# Side-chain substitutions in an antibody Fv directed at NblA

A helical surface that mixes hydrocarbon side chains with charged ones poses a problem of balance: a binder must cover the nonpolar atoms without stranding the charges away from water. The site considered here, on the phycobilisome degradation protein NblA from Oscillatoriales, was of this kind. All structures and effects on binding were computed, coming from predicted complexes and the scoring of their interfaces rather than from measurement.

Target sequence: MEIQGDRLSTEQLVERILLSGEVSRIDREQLKLALLNDSITEKELVLIEQVLDRVRKGLLNIVDKNSI

Starting Fv: VH: EVQLLESGGGLVQPGGSLRLSCAASGFTFEDYNMSWVRQAPGKGLEWVSAIIPFLDKPYYADSVKGRFTISRDNSKNTLYLQMNSLRAEDTAVYYCARGRDPYDYELGLWGRGTLVTVSS VL: QSVLTQPPSVSAAPGQKVTISCSGSSSNFGGRDVSWYQQLPGTAPKLLIYDNNKRPSGIPDRFSGSKSGTSATLGITGLQTGDEADYYCGTYLNIRKPYVFGGGTKLTVL

Here is the predicted structure of the unmutated complex.
């Protein structure tokens, strides 16, 4: 079990990303962890899809690129 | 020149294994969605597997999940498909394909393909 | 059955226009962008149309695309014998199954 208390809910994480227009390396790790959770809901998947759609369309500023 | 070149196809028996390679050149390999797409003789295109670099997460079609493993080596600009427990229905030309732009899923660049034949 | 449905074949004479349809459901295709791929005999597929109606560099403007709701169309005008190929639509579906193709359409130029 991972240490808790520092992780945003998937809903809070996506809301912050969409409002700020920025997605960080830490945000991407948290999205990845949410996707690895066997208990992820369809609502959560839809929210993550919104982020992915904006990334594909160049509508989010990706900070701390995952290259390197 | 931007290129993808598959290798590693061949004839194997059912239950056997093969490892496909896709050598990439001419672009920043690690930023692109990379896919394997297969086409059985006389049939249509079937998406098999992808790595999505935004999430650094592999994805698999249900038909290959648990048997195939996609991976990449960014230092060698190479995508791999490890195929285990091969079945006759896995017989196909396997294409390596890259997203059109970084993080894009539309398959803008394709290799020539490599033939995998699974037969007794 | 493919998530995206295409007619298995279409045909037209040289110089004519043809359209190729691609349809899905509101849940799997509604609100999503379509791409189109051309596969000439004995060759790898090539991206022909992306984002519903945009052409990559090098694709002539006689190839066009559109999408409305759950139905997409590839249009080809001024048909040439070199257009004889298989044509596939494709779309990003979801994070669990990122990409899907239609069943393909064989175009014959008579």
């Amino acid at each position: 079990m991972e240490i808790q208390g520092d992780r945003l809910s998937t809903e809070q994480l996506v809301e912050r990303i969409l409002l700020s227009g920025e997605v960080s390396r830490i945000d991407r790790e948290q999205l990845k962890l949410a996707l690895l959770n066997d208990s992820i809901t369809e609502k959560e998947l839809v929210l993550i899809e919104q982020v992915l759609d904006r990334v594909r369309k160049g509508l989010l500023n990706i900070v701390d690129k995952n290259s390197i | 020149e931007v290129q993808l070149l598959e290798s590693g196809g061949g004839l194997v028996q059912p239950g056997g294994s093969l490892r496909l390679s896709c050598a990439a050149s001419g672009f920043t390999f690690e930023d692109y969605n990379m896919s394997w797409v297969r086409q059985a003789p006389g049939k249509g295109l079937e998406w098999v597997s992808a790595i999505i670099p935004f999430l650094d997460k592999p994805y698999y079609a249900d038909s290959v999940k648990g048997r195939f493993t996609i991976s990449r080596d960014n230092s060698k600009n190479t995508l791999y498909l490890q195929m285990n427990s091969l079945r006759a229905e896995d017989t196909a030309v396997y294409y390596c394909a890259r997203g059109r732009d970084p993080y894009d899923y539309e398959l803008g660049l394709w290799g020539r393909g490599t033939l995998v034949t699974v037969s007794s | 059955q493919s998530v995206l449905t295409q007619p298995p074949s279409v045909s037209a004479a040289p110089g004519q226009k043809v359209t190729i349809s691609c349809s899905g459901s509101s849940s799997n295709f509604g609100g999503r962008d379509v791409s189109w791929y051309q596969q000439l005999p004995g060759t790898a597929p090539k991206l022909l149309i992306y984002d519903n109606n945009k052409r990559p560099s090098g694709i002539p403007d006689r190839f066009s695309g559109s999408k409305s709701g759950t139905s997409a169309t590839l249009g080809i005008t001024g048909l040439q014998t070199g257009d004889e190929a298989d044509y596939y639509c494709g779309t990003y579906l979801n994070i669990r199954k990122p990409y899907v193709f239609g069943g393909g359409t064989k175009l014959t130029v008579l």

The prefixes H: and L: mark the antibody's heavy and light chains, each numbered sequentially, and unprefixed residues belong to NblA. In each round, a script made substitutions in the template, the best design up to that point.

In the starting model, CDR-H2 set H:F54 among V23, R28, V51, L52, V55 and I62, with H:L55 and H:K57 against L35. From CDR-H3, H:Y103 covered V55 and I62, and H:Y105 met R56. CDR-L3 reached E49 through L:Y92 and L:I95, and E42 through L:R96.

## Round 1: H:Y103M + H:D104Y + L:Y92R

These substitutions were predicted to diminish binding. H:Y103 had covered nonpolar surface, H:D104 had grazed R56, and L:Y92 had hydrogen-bonded to E49 while lying against R56. The variant could not be placed reliably, so its contacts were unknown. Losing the two tyrosines was a plausible cause, but no single change could be blamed. The starting design remained the template.

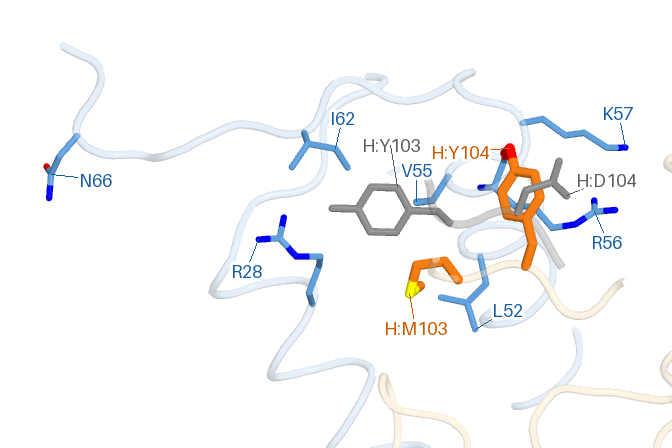
H:Y103M and H:D104Y near V55, R56 and I62, with old side chains in gray, new ones in orange and target residues in blue. Throughout, dashed lines are the polar contacts of just the one model drawn; some don't hold up in repeat predictions, and the text doesn't count them.

## Round 2: H:P53I + H:L55V + H:P58A

Predicted affinity rose sharply with this CDR-H2 combination, which became the template. Neither proline had made lasting contact with NblA; H:I53 now brushed R28, while H:A58 stayed clear. The shorter H:V55 touched K32 and L35, where leucine had touched L35 and L52.

Elsewhere, H:K57 gained contact with K32, and both H:D104 and L:D33 formed salt bridges with R56. H:F54 lost I62, and H:D56 lost its backbone hydrogen bond to K32. Proline restricts the backbone, so removing two may have let the loop settle differently, although the individual contributions were not separated.

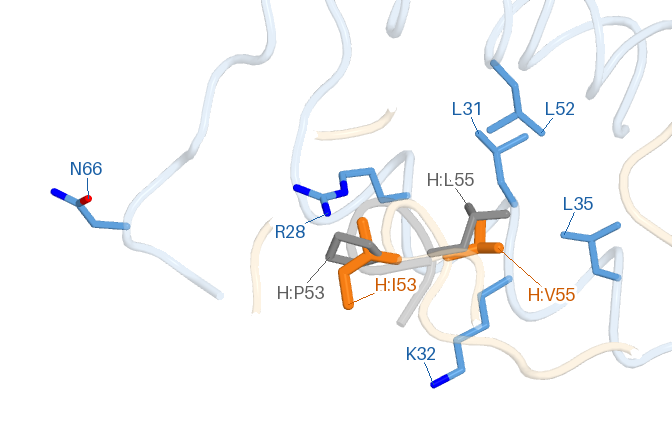
H:L55V and H:P53I beside R28, K32, L35 and L52.

## Round 3: L:N94S

This CDR-L3 substitution left predicted affinity essentially unchanged and was not retained. Asparagine and serine, both small and polar, only skimmed E49. Added contacts of H:F54 with I62 and L:I95 with E49 brought no evident benefit.

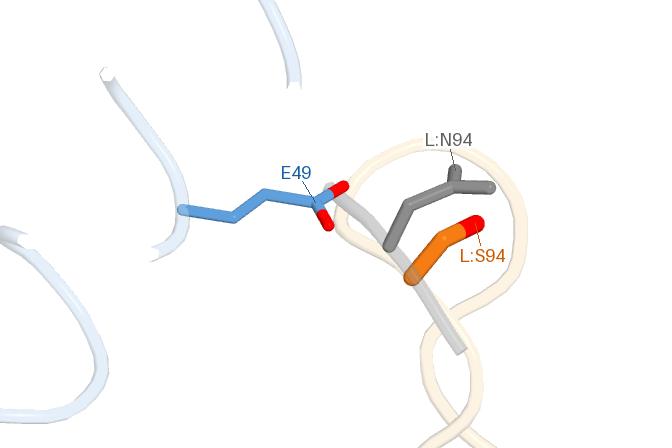
L:N94S next to E49.

## Round 4: H:F54Y + L:Y92V + L:R96V

The variant was far inferior by the score and was discarded. In the template, H:F54 had occupied a largely nonpolar pocket, L:Y92 had hydrogen-bonded to E49, and L:R96 had rested against L45. No trustworthy arrangement emerged for the new complex. A hydroxyl could have been costly in the pocket, and valine could neither supply tyrosine's hydrogen bond nor match arginine's reach, but these explanations remained conjectural.

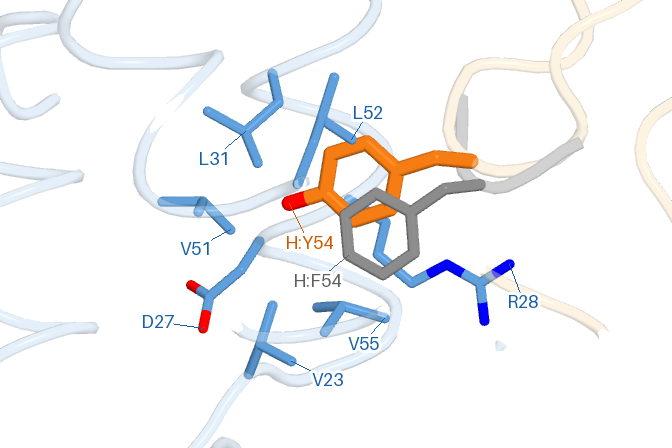
H:F54Y, laid onto the earlier design's pose, among V23, R28, L31, V51, L52 and V55.

## Round 5: L:P56A

The change was computed to be neutral, and the template stood. Neither residue at this CDR-L2 position engaged the target. H:F54 again picked up I62 and H:D104 lost some contact with R56, distant shifts that may have reflected variation between predictions.

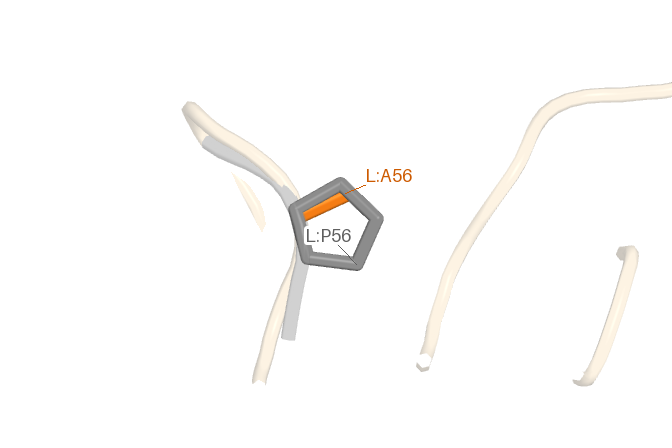
L:P56A, with no target residue close enough to be drawn.

## Round 6: H:K57L

This single CDR-H2 substitution was predicted to boost binding greatly and was carried forward into the template. Leucine touched the same residues as lysine had: K32, L35 and L36. The advantage therefore probably lay in the chemistry of the contact. A branched hydrocarbon suits two leucines and the aliphatic stem of K32, and it avoids placing a second positive charge beside that lysine. L:R96 also recovered the salt bridge with E42 seen in the starting model, while H:D104 had less contact with R56.

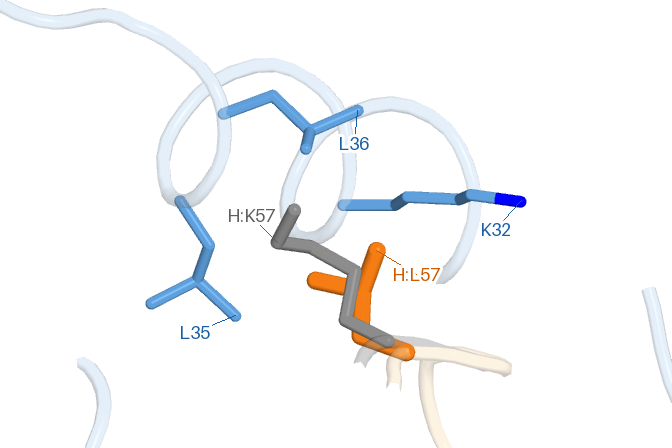
H:K57L against K32, L35 and L36.

## Round 7: H:F54Y + H:Y103A + L:I95Q

Predicted affinity fell steeply, and the set was rejected. H:Y54 kept the backbone hydrogen bond to R28 and contact with L52 and V55, but lost V23, L31 and V51. H:A103 touched R56 instead of covering V55 and I62. L:Q95 retained only L35, giving up L52 and E49, including the backbone hydrogen bond to the latter.

H:D56 also lost a salt bridge with K32, and L:D33 paired with K57 while approaching the like charge of D53. The loss of nonpolar contact at all three positions likely mattered, though their shares could not be assigned.

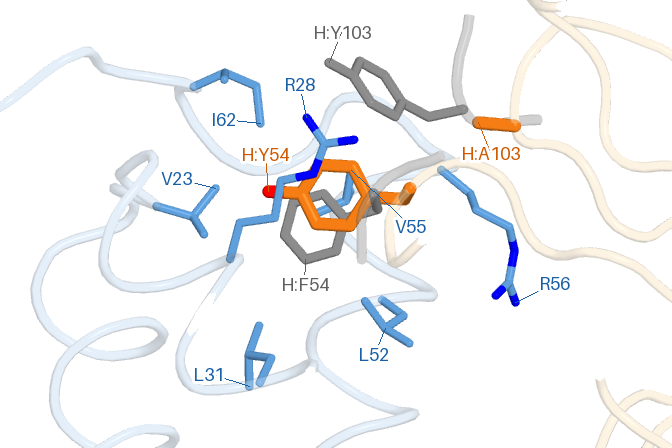
H:F54Y and H:Y103A near V23, R28, L31, V55, R56 and I62.

## Round 8: H:D104S + L:N94S + L:I95V

Together these were predicted neither to strengthen nor to weaken binding, and none was kept. H:S104 and L:S94 were as marginal to R56 and E49 as their predecessors. L:V95 preserved isoleucine's contacts with L35, E49 and L52, along with the backbone hydrogen bond. A slightly smaller branched hydrocarbon thus appeared sufficient where glutamine had lost contacts.

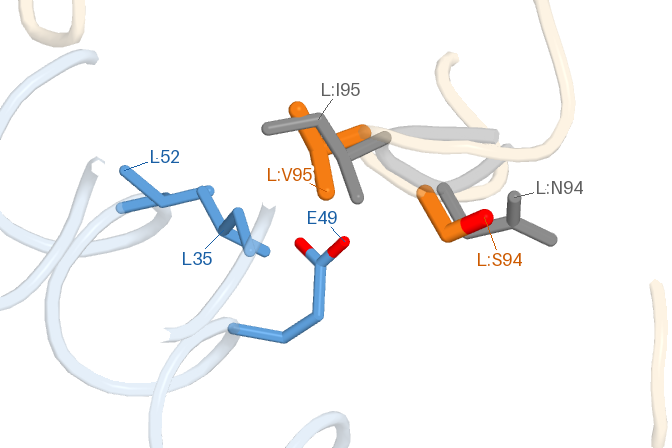
L:I95V and L:N94S beside L35, E49 and L52.

## Round 9: H:D104S

Alone, this substitution was level with the template by the score and was set aside. Serine lost aspartate's faint contact with R56, suggesting that the negative charge contributed little in this template. L:I95 gained I48 and L:R96 lost L45, without net effect.

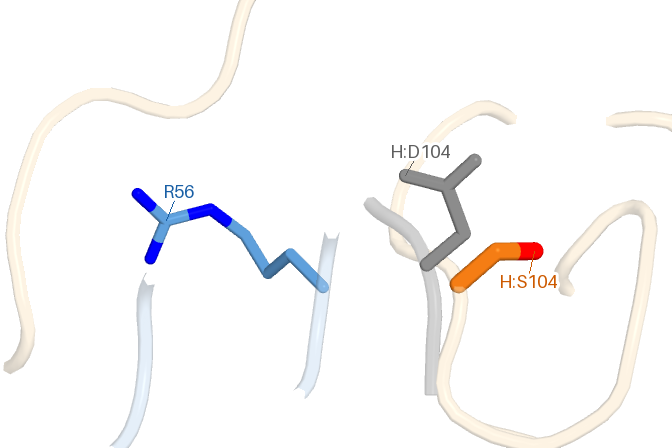
H:D104S near R56.

## Round 10: H:F54H

Histidine was computed to be strongly unfavorable, so phenylalanine stayed. H:F54 had contacted V23, R28, L31, V51, L52 and V55, with a backbone hydrogen bond to R28. H:H54 held only L52, and a new contact between H:V55 and L31 did not compensate. Because the substitution was made alone, it gave the clearest evidence for this position's importance. The smaller, more polar ring presumably filled the pocket poorly and was harder to remove from water.

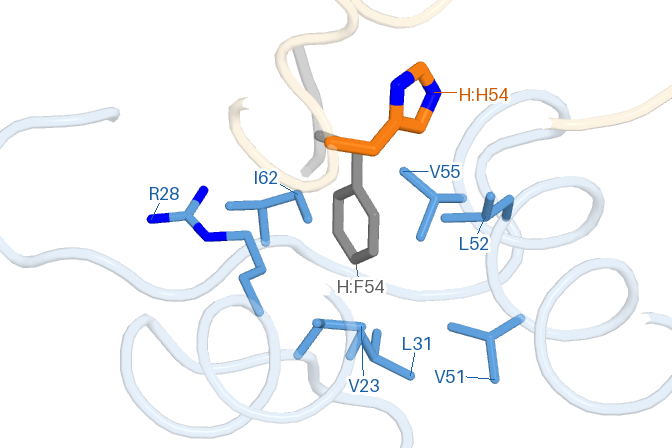
H:F54H among V23, R28, L31, V51, L52 and V55.

## Round 11: L:N94S

Repeated in the template containing H:L57, this substitution again made no appreciable difference to predicted binding and was dropped. Both side chains lay at the fringe of E49, consistent with a peripheral role.

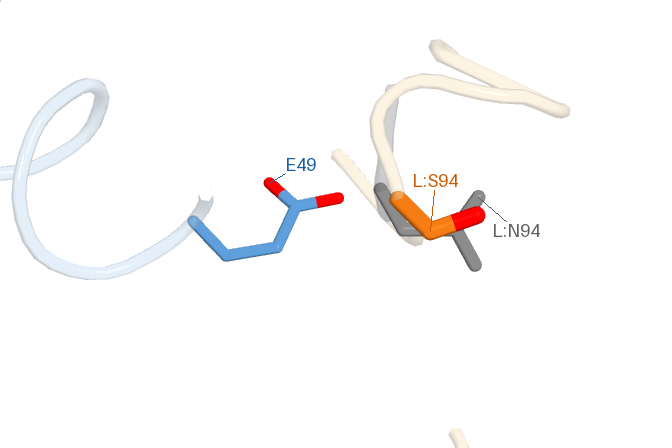
L:N94S alongside E49.

## Round 12: H:D56A + H:Y103W + H:Y105Q

Predicted affinity held steady, and the template was unchanged. H:A56 exchanged the K32 salt bridge for contact with the terminal I68. H:W103 still covered V55 and I62 and extended to R28, whereas H:Q105 largely withdrew from R56. A larger aromatic ring seemed acceptable at H:103, although gains and losses may have canceled.

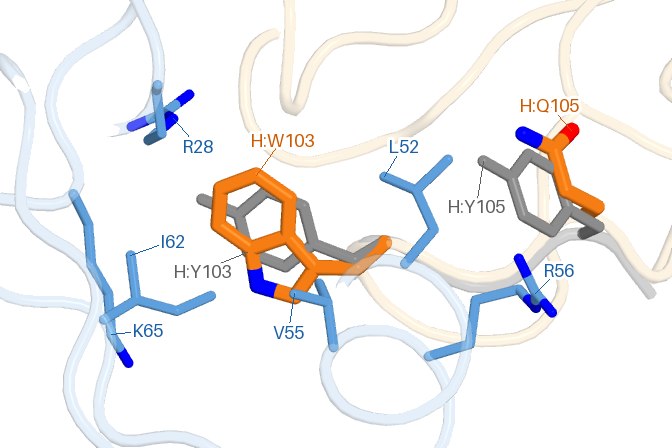
H:Y103W and H:Y105Q near R28, V55, R56 and I62.

## Round 13: H:V55I + H:L57K + H:Y105S

This combination was predicted to weaken binding and was not adopted. H:I55 kept K32 but lost L35, the restored H:K57 touched only L36, and H:S105 scarcely reached R56. The salt bridges from H:D56 to K32 and L:R96 to E42 disappeared, though L:Y92 gained a hydrogen bond to R56. Given round 6, the return of lysine was the likeliest contributor, but the other changes could have played a part.

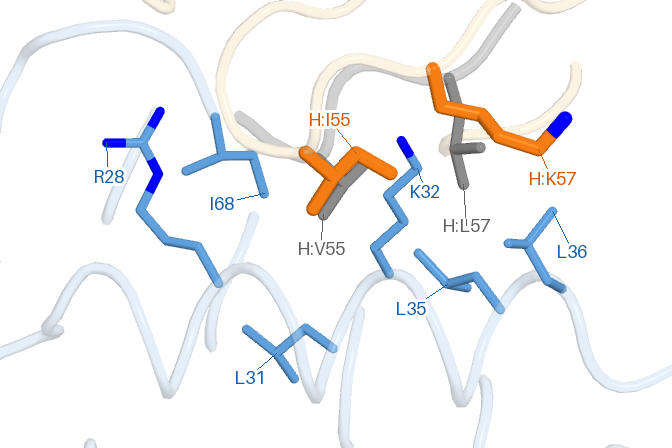
H:V55I and H:L57K beside K32, L35 and L36.

## Round 14: L:R32N

The CDR-L1 variant was comparable to the template by the score and did not replace it. Arginine had made no persistent contact, whereas asparagine hydrogen-bonded to R56. The new bond may simply have replaced equivalent ones with water.

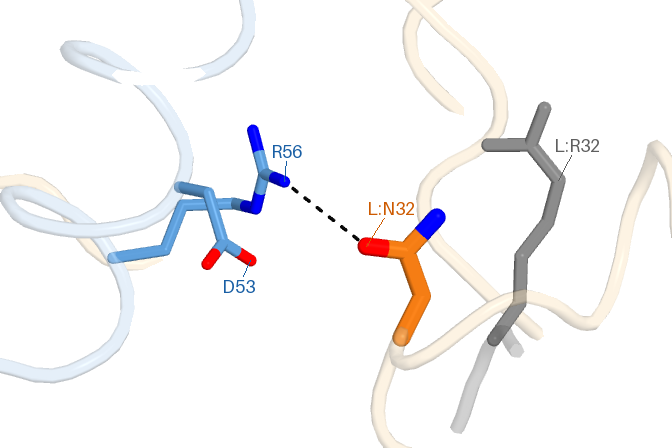
L:R32N near D53 and R56.

## Round 15: H:D56E

Lengthening this acidic side chain was computed to have little effect, and aspartate was retained. Glutamate contacted I68 and gave up the K32 salt bridge, as alanine had in round 12. That ion pair therefore appeared dispensable, or at least replaceable.

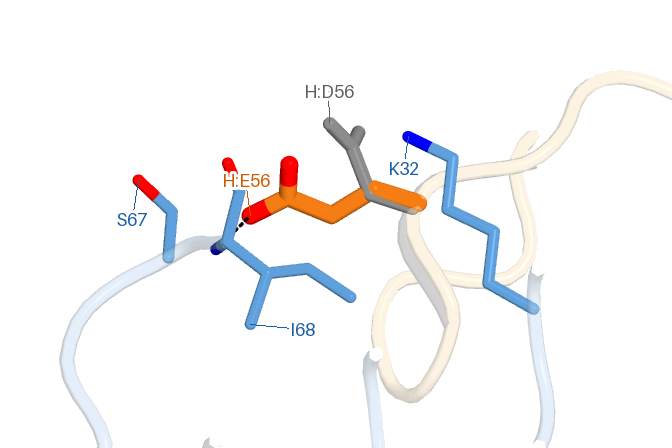
H:D56E near K32 and I68.

## The final design and the preferences of the site

The best design was that of round 6, carrying H:P53I + H:L55V + H:K57L + H:P58A, all in CDR-H2. It was far superior to the start by the score, and its interface was predicted with confidence.

Final Fv: VH: EVQLLESGGGLVQPGGSLRLSCAASGFTFEDYNMSWVRQAPGKGLEWVSAIIIFVDLAYYADSVKGRFTISRDNSKNTLYLQMNSLRAEDTAVYYCARGRDPYDYELGLWGRGTLVTVSS VL: QSVLTQPPSVSAAPGQKVTISCSGSSSNFGGRDVSWYQQLPGTAPKLLIYDNNKRPSGIPDRFSGSKSGTSATLGITGLQTGDEADYYCGTYLNIRKPYVFGGGTKLTVL

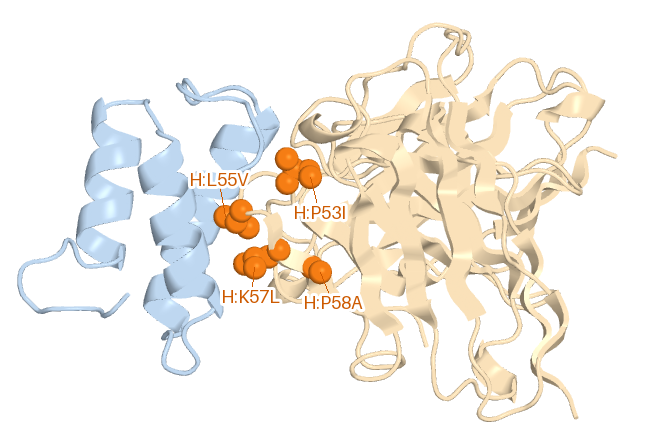
The final complex, with NblA in pale blue, the Fv in pale orange and side chains that differ from the start as orange spheres.

The predictions favored a nonpolar core supplied by CDR-H2. The best-supported choices, each tested alone, were phenylalanine at H:54, in the pocket lined by V23, L31, V51 and L52, and leucine at H:57, against K32, L35 and L36. H:I53, H:V55 and H:A58 were supported only as a group. Evidence from combinations also favored a large aromatic at H:103 over V55 and I62, and isoleucine or valine at L:95 against L35 and L52. L:Y92 and L:R96, facing E49 and E42, were replaced only in inferior combinations and would be prudent to keep.

The models argued against histidine at H:54 and lysine at H:57, and less directly against tyrosine at H:54, alanine at H:103 and glutamine at L:95. Polar exchanges at H:56, H:104, L:32 and L:94 changed little, suggesting that predicted affinity depended more on covering the hydrocarbon surface of NblA than on adding polar contacts around it.